A lysine on a beta strand is the landmark of this site on a bacterial GIY-YIG nuclease family protein, with a loop and a helix beside it. The binder was a nanobody, and residues are numbered sequentially along each chain, not by an antibody scheme. Every structure and binding effect described here was computed rather than measured.

Target sequence: MYFVYILYSDKCNKYYIGQTESLTRRVEEHNQGKGGLFTSACIPWKLVYHESFESRQEAIKREREVKGKKSRKYIEYLIQSRSTERL

Starting nanobody: QVQLVESGGGLVQAGGSLRLSCAASGFTFSNSAVYWYRQAPGKEREWVAAIFTGTGSTRYADSVKGRFTISRDNAKNTVYLQMNSLKPEDTAVYYCNVNTLSSGRYVLDYWGQGTQVTVSA

A model of the two together, with the target as the first chain:
Amino acid sequence: MYFVYILYSDKCNKYYIGQTESLTRRVEEHNQGKGGLFTSACIPWKLVYHESFESRQEAIKREREVKGKKSRKYIEYLIQSRSTERL
Amino acid sequence: QVQLVESGGGLVQAGGSLRLSCAASGFTFSNSAVYWYRQAPGKEREWVAAIFTGTGSTRYADSVKGRFTISRDNAKNTVYLQMNSLKPEDTAVYYCNVNTLSSGRYVLDYWGQGTQVTVSA
Repeated sequence: MYFVYILYSDKCNKYYIGQTESLTRRVEEHNQGKGGLFTSACIPWKLVYHESFESRQEAIKREREVKGKKSRKYIEYLIQSRSTERL
Repeated sequence: QVQLVESGGGLVQAGGSLRLSCAASGFTFSNSAVYWYRQAPGKEREWVAAIFTGTGSTRYADSVKGRFTISRDNAKNTVYLQMNSLKPEDTAVYYCNVNTLSSGRYVLDYWGQGTQVTVSA
């Protein structure tokens, strides 16, 4: 199972989009500064969105699509659609 | 129904210690990210510490590193924040936050009501 995910940093008010096989491990890695990029200055990172895929290629395609929008409004739209369990 | 209840706040002299607790009901902490935040009057809420309940790994804000220790007791479904060498600038309402996955695509993000910590000079 592969995931496209979005993290949010309250400290930096920034989103990070990535792909992983393990959501919990990846969130932990970002919070330990092991993500390599936007990193220890913006810790903590919180998981705010994910989608699952059976193939890695589908997850990579989706990751590129979300990043390619270059749109904070689109990211926030995705998060809002999934952030609260509906009755 | 999911609830988070913080406790252990109070008034303490500078240099003293307190232990905060965050107890969960309605779900189990396994494989959760648990965060402590604090908010002093007139200031933005700031992150203090995190623990990943599956692995037990921890991370701390620079301002508290070496003084505060976050830990878990999975049997009690509780996370603790041990606060040592307290300073007046640690005065704040302390909040517990849990970030975890639901079944399906939802991300669950729960906050407690907060517990007041006051450190007198």

That lysine, target Lys46, formed a salt bridge with binder Asp109 and a hydrogen bond with binder Asn97. The nanobody's CDR2 lay against the target helix carrying Glu28 and Gln32, while CDR3 reached toward target Arg82. Each variant was made from the best design so far, the parent sequence, and compared with it.

The first variant was Y35P+L101Y. Binder Tyr35, in CDR1, had rested on target Pro44 and Lys46 and hydrogen-bonded to the Trp45 backbone, while Leu101 in CDR3 touched target Leu23 and Leu47. Placed in the parent sequence, the pair shifted predicted binding very unfavorably. No reliable pose emerged. Proline would remove the tyrosine's contacts and could distort its strand, though crowding at position 101 may also have contributed.

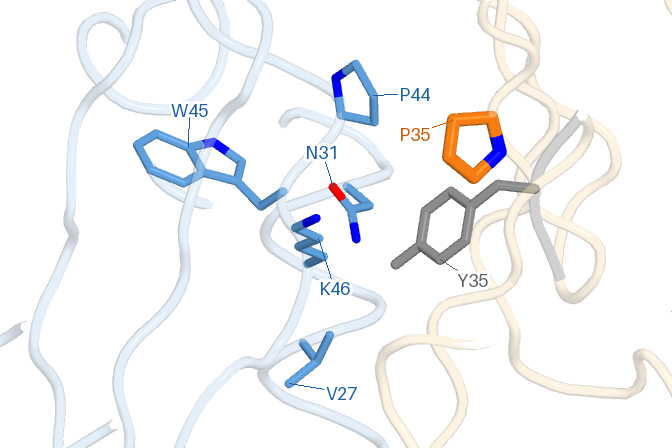
Y35P beside target Val27, Asn31, Pro44, Trp45 and Lys46, with the old side chain gray, the new one orange and target residues blue. These views use one predicted model apiece and draw its polar contacts as dashes; the description keeps to bonds found in a majority of the models.

F52T replaced a CDR2 ring that lay across Val27, Glu28 and Asn31 of the target helix. The computed verdict was reduced binding. The nanobody could no longer be placed with confidence, probably because threonine is too short to cover that stretch of helix.

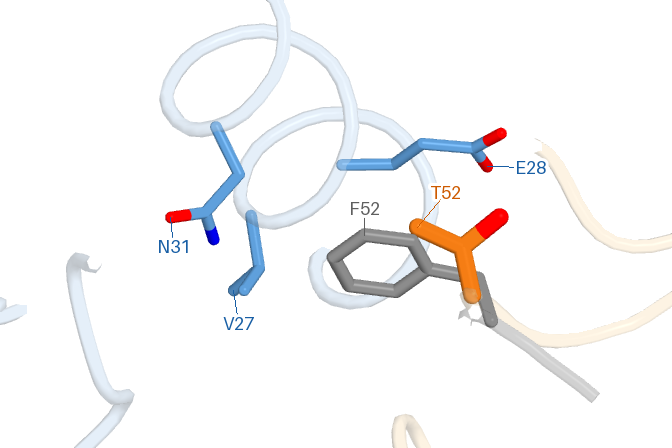
F52T laid onto the parent's pose, with target Val27, Glu28 and Asn31.

G54D+T100N changed a CDR2 glycine and a CDR3 threonine, neither in steady contact with the target. This binder was predicted to outbind the parent sequence, and it became the new parent. Binder Asp54 found no lasting partner, and Asn100 only grazed target Leu47. Nearby, binder Leu101 traded target Leu23 for Val27, binder Ser103 met target Phe3, and binder Arg105 stopped packing against target Arg82. The benefit may have come indirectly through loop shape, and cannot be assigned to either mutation.

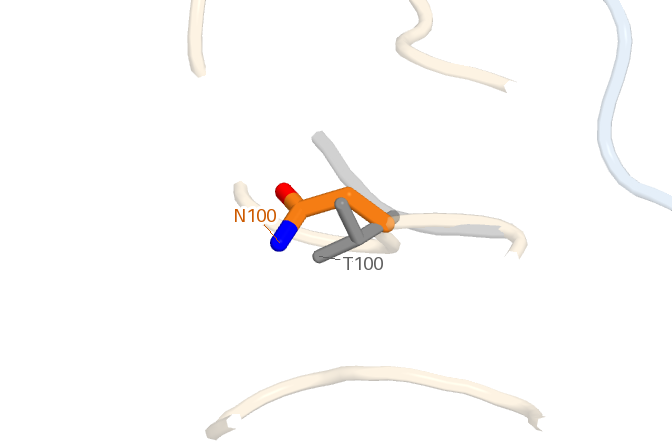
T100N, with no target residue near enough to be drawn.

In N31D+F52N, the binder's Asn31 in CDR1 had just brushed target Thr24, and its Phe52 had covered target Val27, Glu28 and Asn31. With these mutations applied, modelled binding was greatly reduced. There was no trustworthy pose. As with threonine, a small polar residue seemed a poor substitute for the ring, although the added aspartate could share the blame.

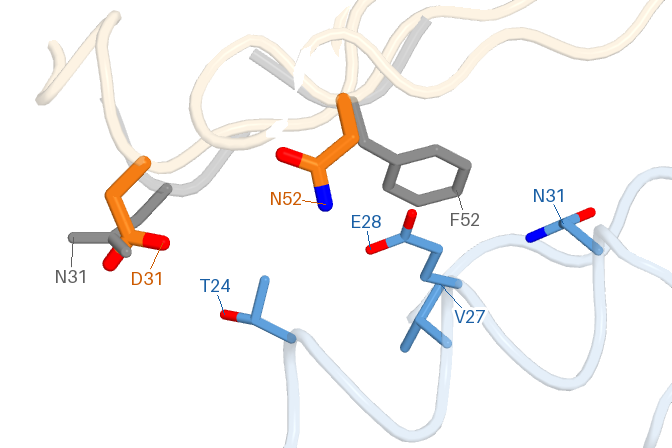
N31D+F52N laid onto the parent's pose, with target Thr24, Val27, Glu28 and Asn31.

S57Y+N99R altered Ser57 in CDR2, which hydrogen-bonded to target Glu28 and Gln32, and Asn99 in CDR3, which bonded to the backbone of target Leu47. For predicted binding, the combination was strongly detrimental. The complex had no well-defined arrangement. Short polar side chains suit closely apposed surfaces, and either replacement may have been too long to fit.

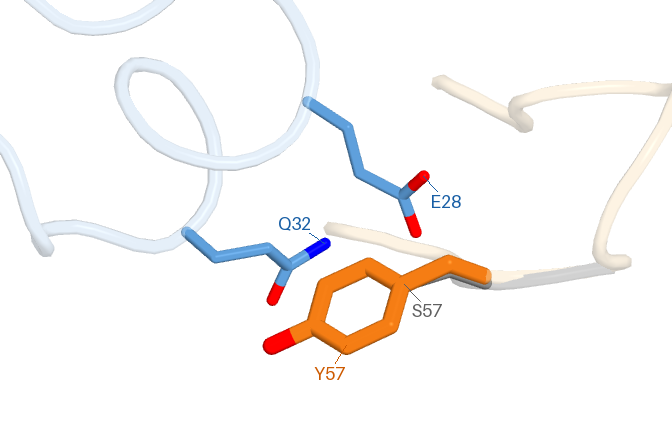
S57Y laid onto the parent's pose, with target Glu28 and Gln32.

F29L+N31K lay in CDR1, where Phe29 had no steady target contact and Asn31 skimmed target Thr24. So mutated, the binder was expected to bind more readily, and both changes were carried forward. Binder Leu29 stayed out of the interface, while Lys31 packed against target Thr24. Binder Arg59 also gained packing with target Gln32, and binder Phe52 lost target Val27. Lysine's longer reach is a plausible explanation, but the mutations were never separated.

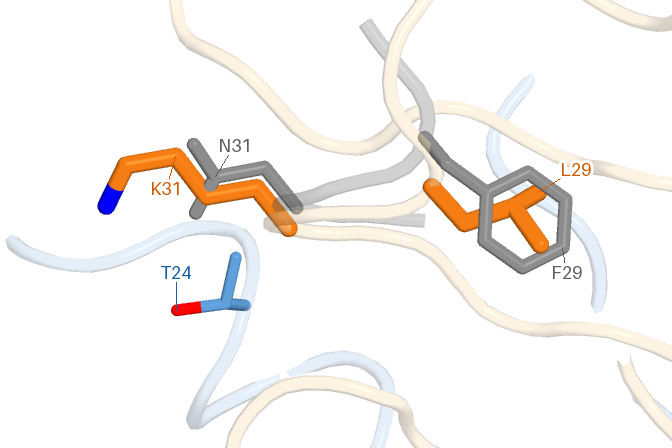
F29L+N31K with target Thr24.

V34I+L108D paired a CDR1 valine lacking any stable target contact with a CDR3 leucine that hardly reached target Glu85. In the parent sequence, they shifted computed binding unfavorably. Yet binder Asp108 formed a salt bridge with target Arg86, binder Tyr106 packed against that arginine, and binder Ser57 gained a hydrogen bond to target Gln32. These contacts do not explain the loss, though an exposed salt bridge often barely repays the cost of shedding water.

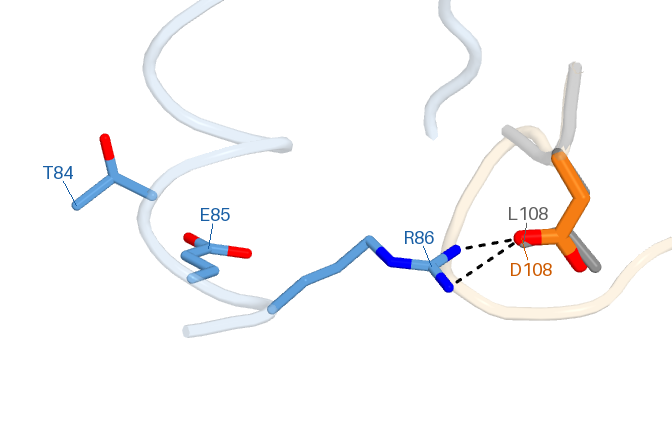
L108D with target Thr84, Glu85 and Arg86.

N99G removed the CDR3 side chain that lay against target Leu47 and hydrogen-bonded to its backbone. The verdict was sharply reduced binding in the prediction. No convincing pose remained. This single mutation suggested that the asparagine fastens CDR3 to the target strand, although glycine's flexibility could have added to the damage.

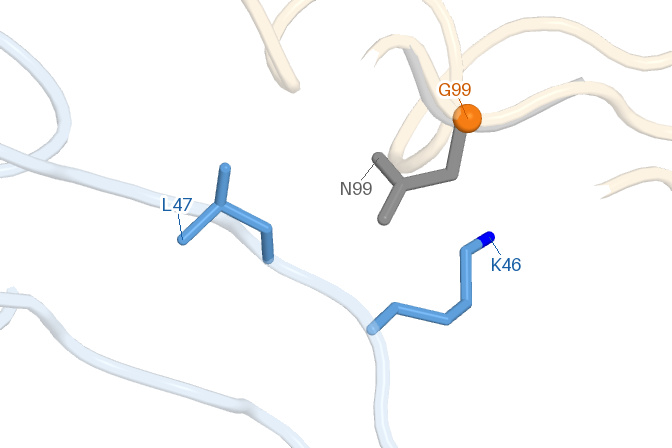
N99G laid onto the parent's pose, with target Lys46 and Leu47.

Y35M+S57T replaced the binder tyrosine set against target Pro44, Trp45 and Lys46, along with the serine bonded to target Glu28. The variant was predicted to underperform the parent sequence by a wide margin. Its position on the target was uncertain. Methionine cannot reproduce tyrosine's hydrogen bond to the backbone, and threonine's extra methyl might crowd the helix, so either could be responsible.

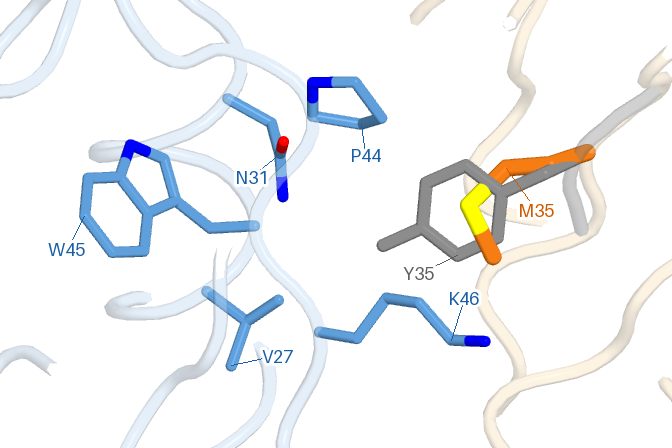
Y35M laid onto the parent's pose, with target Val27, Asn31, Pro44, Trp45 and Lys46.

F52Y+L108P added a hydroxyl to the binder ring lying on target Glu28 and Asn31, and put proline where CDR3 had lightly touched target Glu85. With both applied, expected binding was much reduced. No dependable pose was found. Proline may have bent CDR3 out of shape, or the hydroxyl may have fitted poorly against the helix.

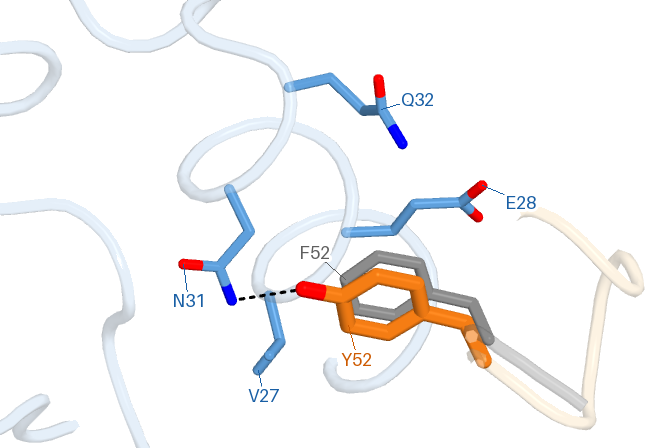
F52Y with target Val27, Glu28, Asn31 and Gln32.

Y106G stripped away a CDR3 ring that had leaned on target Arg82. For predicted binding it was beneficial, and it joined the parent sequence. The backbone of binder Gly106 now hydrogen-bonded to that arginine. Binder Leu108 settled onto target Leu47 and Val48 as binder Val107 left target Val48 and Tyr49, and binder Tyr35 gained a hydrogen bond to target Asn31. Glycine probably let the loop adopt a shape that brought the leucine onto the strand's hydrophobic surface.

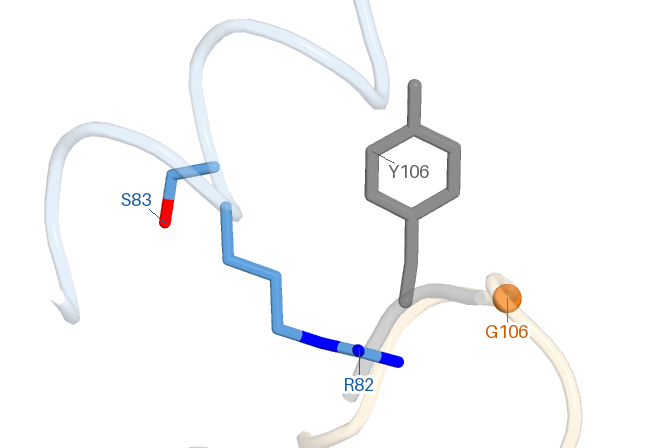
Y106G with target Arg82 and Ser83.

F52Y+G104P changed the CDR2 ring on target Glu28 and Asn31, together with a CDR3 glycine whose backbone bonded to target His50 and Arg82. The binder was now predicted to bind far less readily. Its Tyr52 kept the packing and added a hydrogen bond to target Asn31, while its Pro104 retained only the bond to target Arg82. Binder Tyr35 lost target Asn31 and Pro44, and binder Thr58 lost its bond to target Gln32. The new hydroxyl may have competed with binder Tyr35, but proline's rigidity and missing amide hydrogen are also suspects.

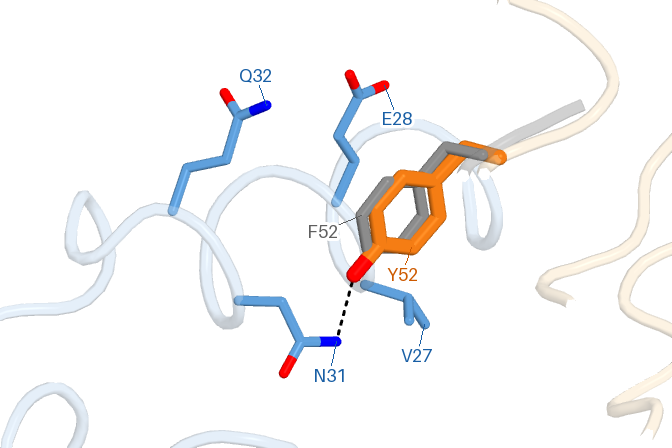
F52Y beside target Val27, Glu28, Asn31 and Gln32.

R105Y+L108I was confined to CDR3, where Arg105 had grazed target Arg82 and Arg86, and Leu108 had packed against target Leu47, Val48 and Arg82. The pair shifted the parent sequence's modelled binding very unfavorably. Binder Tyr105 scarcely reached target His50, and binder Ile108 lay on target Leu47 and His50. Binder Lys31, Tyr35 and Gly104 lost contacts with target Thr24, Asn31 and His50, respectively. Such scattered losses suggest that the branched isoleucine, the new ring or both disturbed the nanobody's seating.

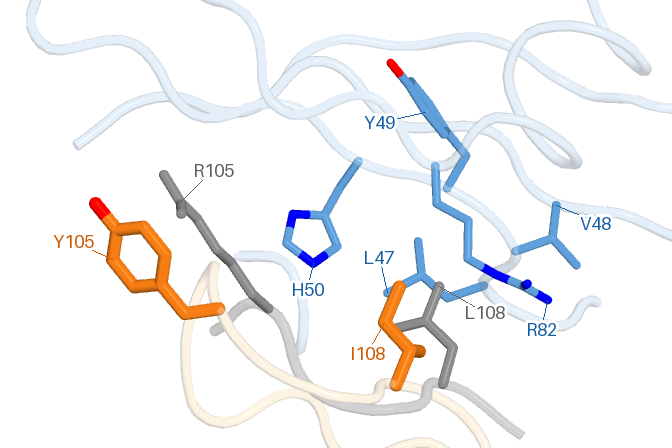
R105Y+L108I with target Leu47, Val48, Tyr49, His50 and Arg82.

G106Y+L108D restored tyrosine where the binder backbone bonded to target Arg82, and replaced the leucine on target Leu47, Val48 and Arg82. The predicted verdict was reduced binding. Both new residues turned to target Arg86, the tyrosine by packing and the aspartate by a salt bridge. Binder Val107 moved onto target Leu47, and binder Tyr35 lost its bond to target Asn31. The charge pair apparently did not make up for losing the glycine and leucine arrangement.

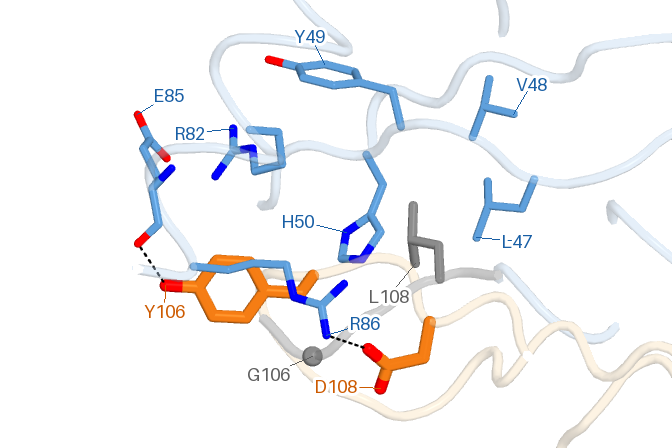
G106Y+L108D with target residues including Leu47, Val48, Arg82 and Arg86.

S57L+D109N replaced the CDR2 serine bonded to target Glu28 and the CDR3 aspartate paired with target Lys46. This binder fell far short of the parent sequence in computed binding. The pose shifted, with binder Leu57 against target Asn31 and Gln32, and binder Asn109 only brushing target Lys46 and Leu47. Binder Tyr35 and Trp47 lost target Pro44 and Ile43, respectively, and binder Asp54 approached the like charge of target Glu28. Removing polar anchors on both helix and strand probably let the nanobody slide.

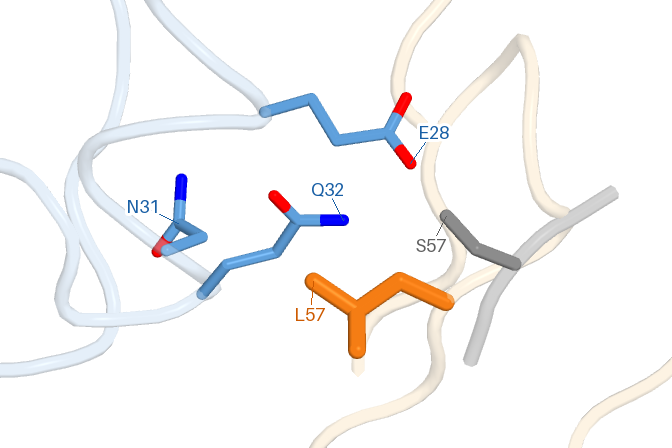
S57L with target Glu28, Asn31 and Gln32.

T58V changed a CDR2 residue that hydrogen-bonded to target Gln32 through its backbone. With it applied, predicted binding was roughly maintained, and the parent sequence stayed as it was. Valine made the same bond, as one would expect of a similarly shaped residue when the main chain does the work.

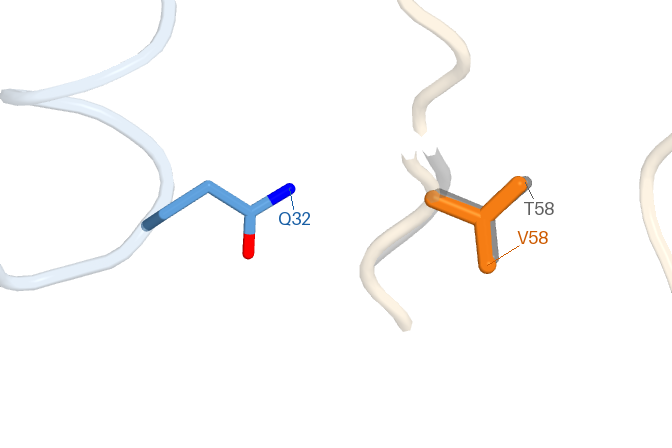
T58V with target Gln32.

In N99D+V107I, binder Asn99 had packed against target Lys46 and Leu47 and bonded to the latter's backbone, while binder Val107 touched target Arg86. For modelled binding, the pair was severely detrimental. No pose could be trusted. Aspartate has asparagine's shape but cannot donate a hydrogen bond to a backbone carbonyl. That would fit the glycine and arginine results at this position, although an effect of the isoleucine was not excluded.

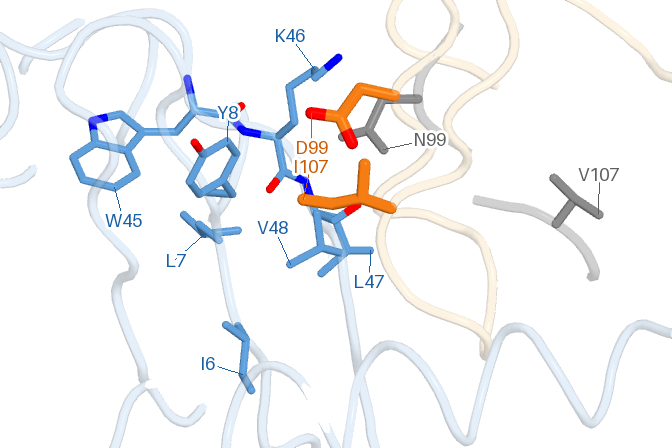
N99D+V107I laid onto the parent's pose, with target residues including Trp45, Lys46, Leu47 and Val48.

T58Y+G106N changed binder residues whose backbones bonded to target Gln32 and Arg82, respectively. The binder was now expected to bind less readily. Its Tyr58 kept the backbone bond, but its Asn106 made only glancing contact with the arginine. Binder Trp47, Arg59 and Leu108 lost packing with target Ile43, Gln32 and Arg82, respectively, though binder Phe52 regained target Val27. A side chain at position 106 may disfavor the loop shape glycine allows, and the bulky tyrosine may have unsettled its neighbors.

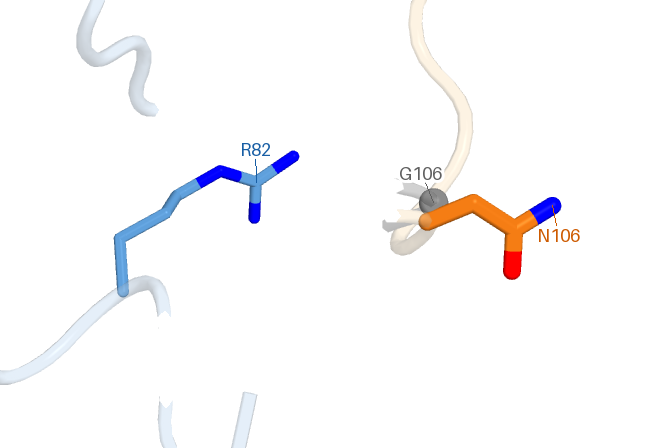
G106N with target Arg82.

T55L+R105Q replaced a CDR2 threonine that both packed against and hydrogen-bonded to target Glu28, and a CDR3 arginine at the fringe of target Arg82 and Arg86. Placed in the parent sequence, they shifted predicted binding unfavorably. Binder Leu55 kept the packing without the hydrogen bond, Gln105 remained peripheral, and binder Gly104 lost its bond to target His50. The lost bonds seemingly outweighed any relief of repulsion between arginines.

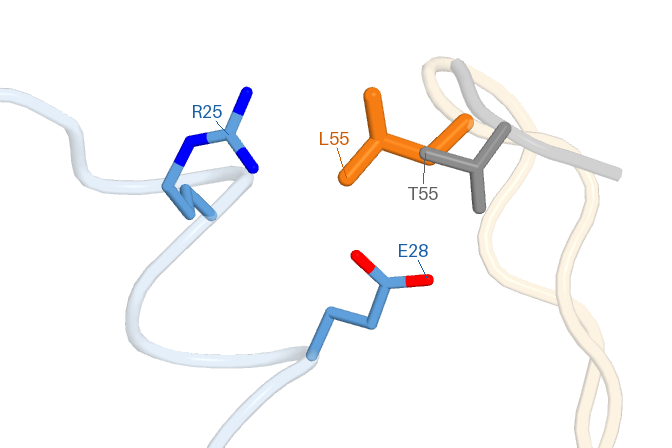
T55L with target Arg25 and Glu28.

The best design overall was F29L+N31K+G54D+T100N+Y106G. It had a confidently modelled interface and was predicted to bind far better than the starting nanobody.

Final sequence: QVQLVESGGGLVQAGGSLRLSCAASGFTLSKSAVYWYRQAPGKEREWVAAIFTDTGSTRYADSVKGRFTISRDNAKNTVYLQMNSLKPEDTAVYYCNVNNLSSGRGVLDYWGQGTQVTVSA

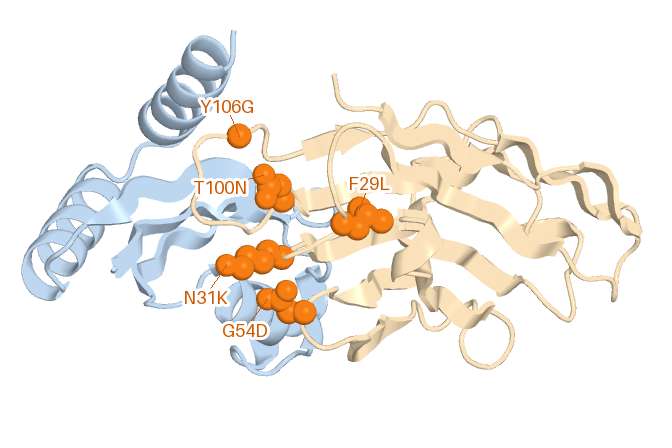
The whole final complex, with the target pale blue, the binder pale orange and side chains that differ from the start as orange spheres.

The predictions favor a binder that holds the target's Lys46 strand and the neighboring helix together. At the strand, that means binder Asp109 and Asn97 engaging the lysine, Asn99 bonding to the backbone of target Leu47, and binder Tyr35 supplying both a ring and a hydroxyl. Binder Trp47 covers target Ile43 and Pro44 alongside. At the helix, they favor phenylalanine at binder position 52 and small hydroxyl residues at 55 and 57, facing target Glu28. Single mutations support binder Phe52 and Asn99 directly, whereas the case for the others rests on paired mutations or contacts alone.

In CDR3, the predictions favor glycine at 106 and probably 104, offering backbone to target Arg82 and His50, with leucines at binder positions 101 and 108 against target Leu47. The pairs G54D+T100N and F29L+N31K helped from the margins, and binder position 58 tolerated valine. The things to avoid are small polar replacements for binder Phe52, loss of the amide at 99, and bulky or nonpolar substitutes for the short polar anchors. Every variant with a new proline, a tyrosine at 52 or an aspartate at 108 was also predicted to bind less well, even when it gained a hydrogen bond or salt bridge.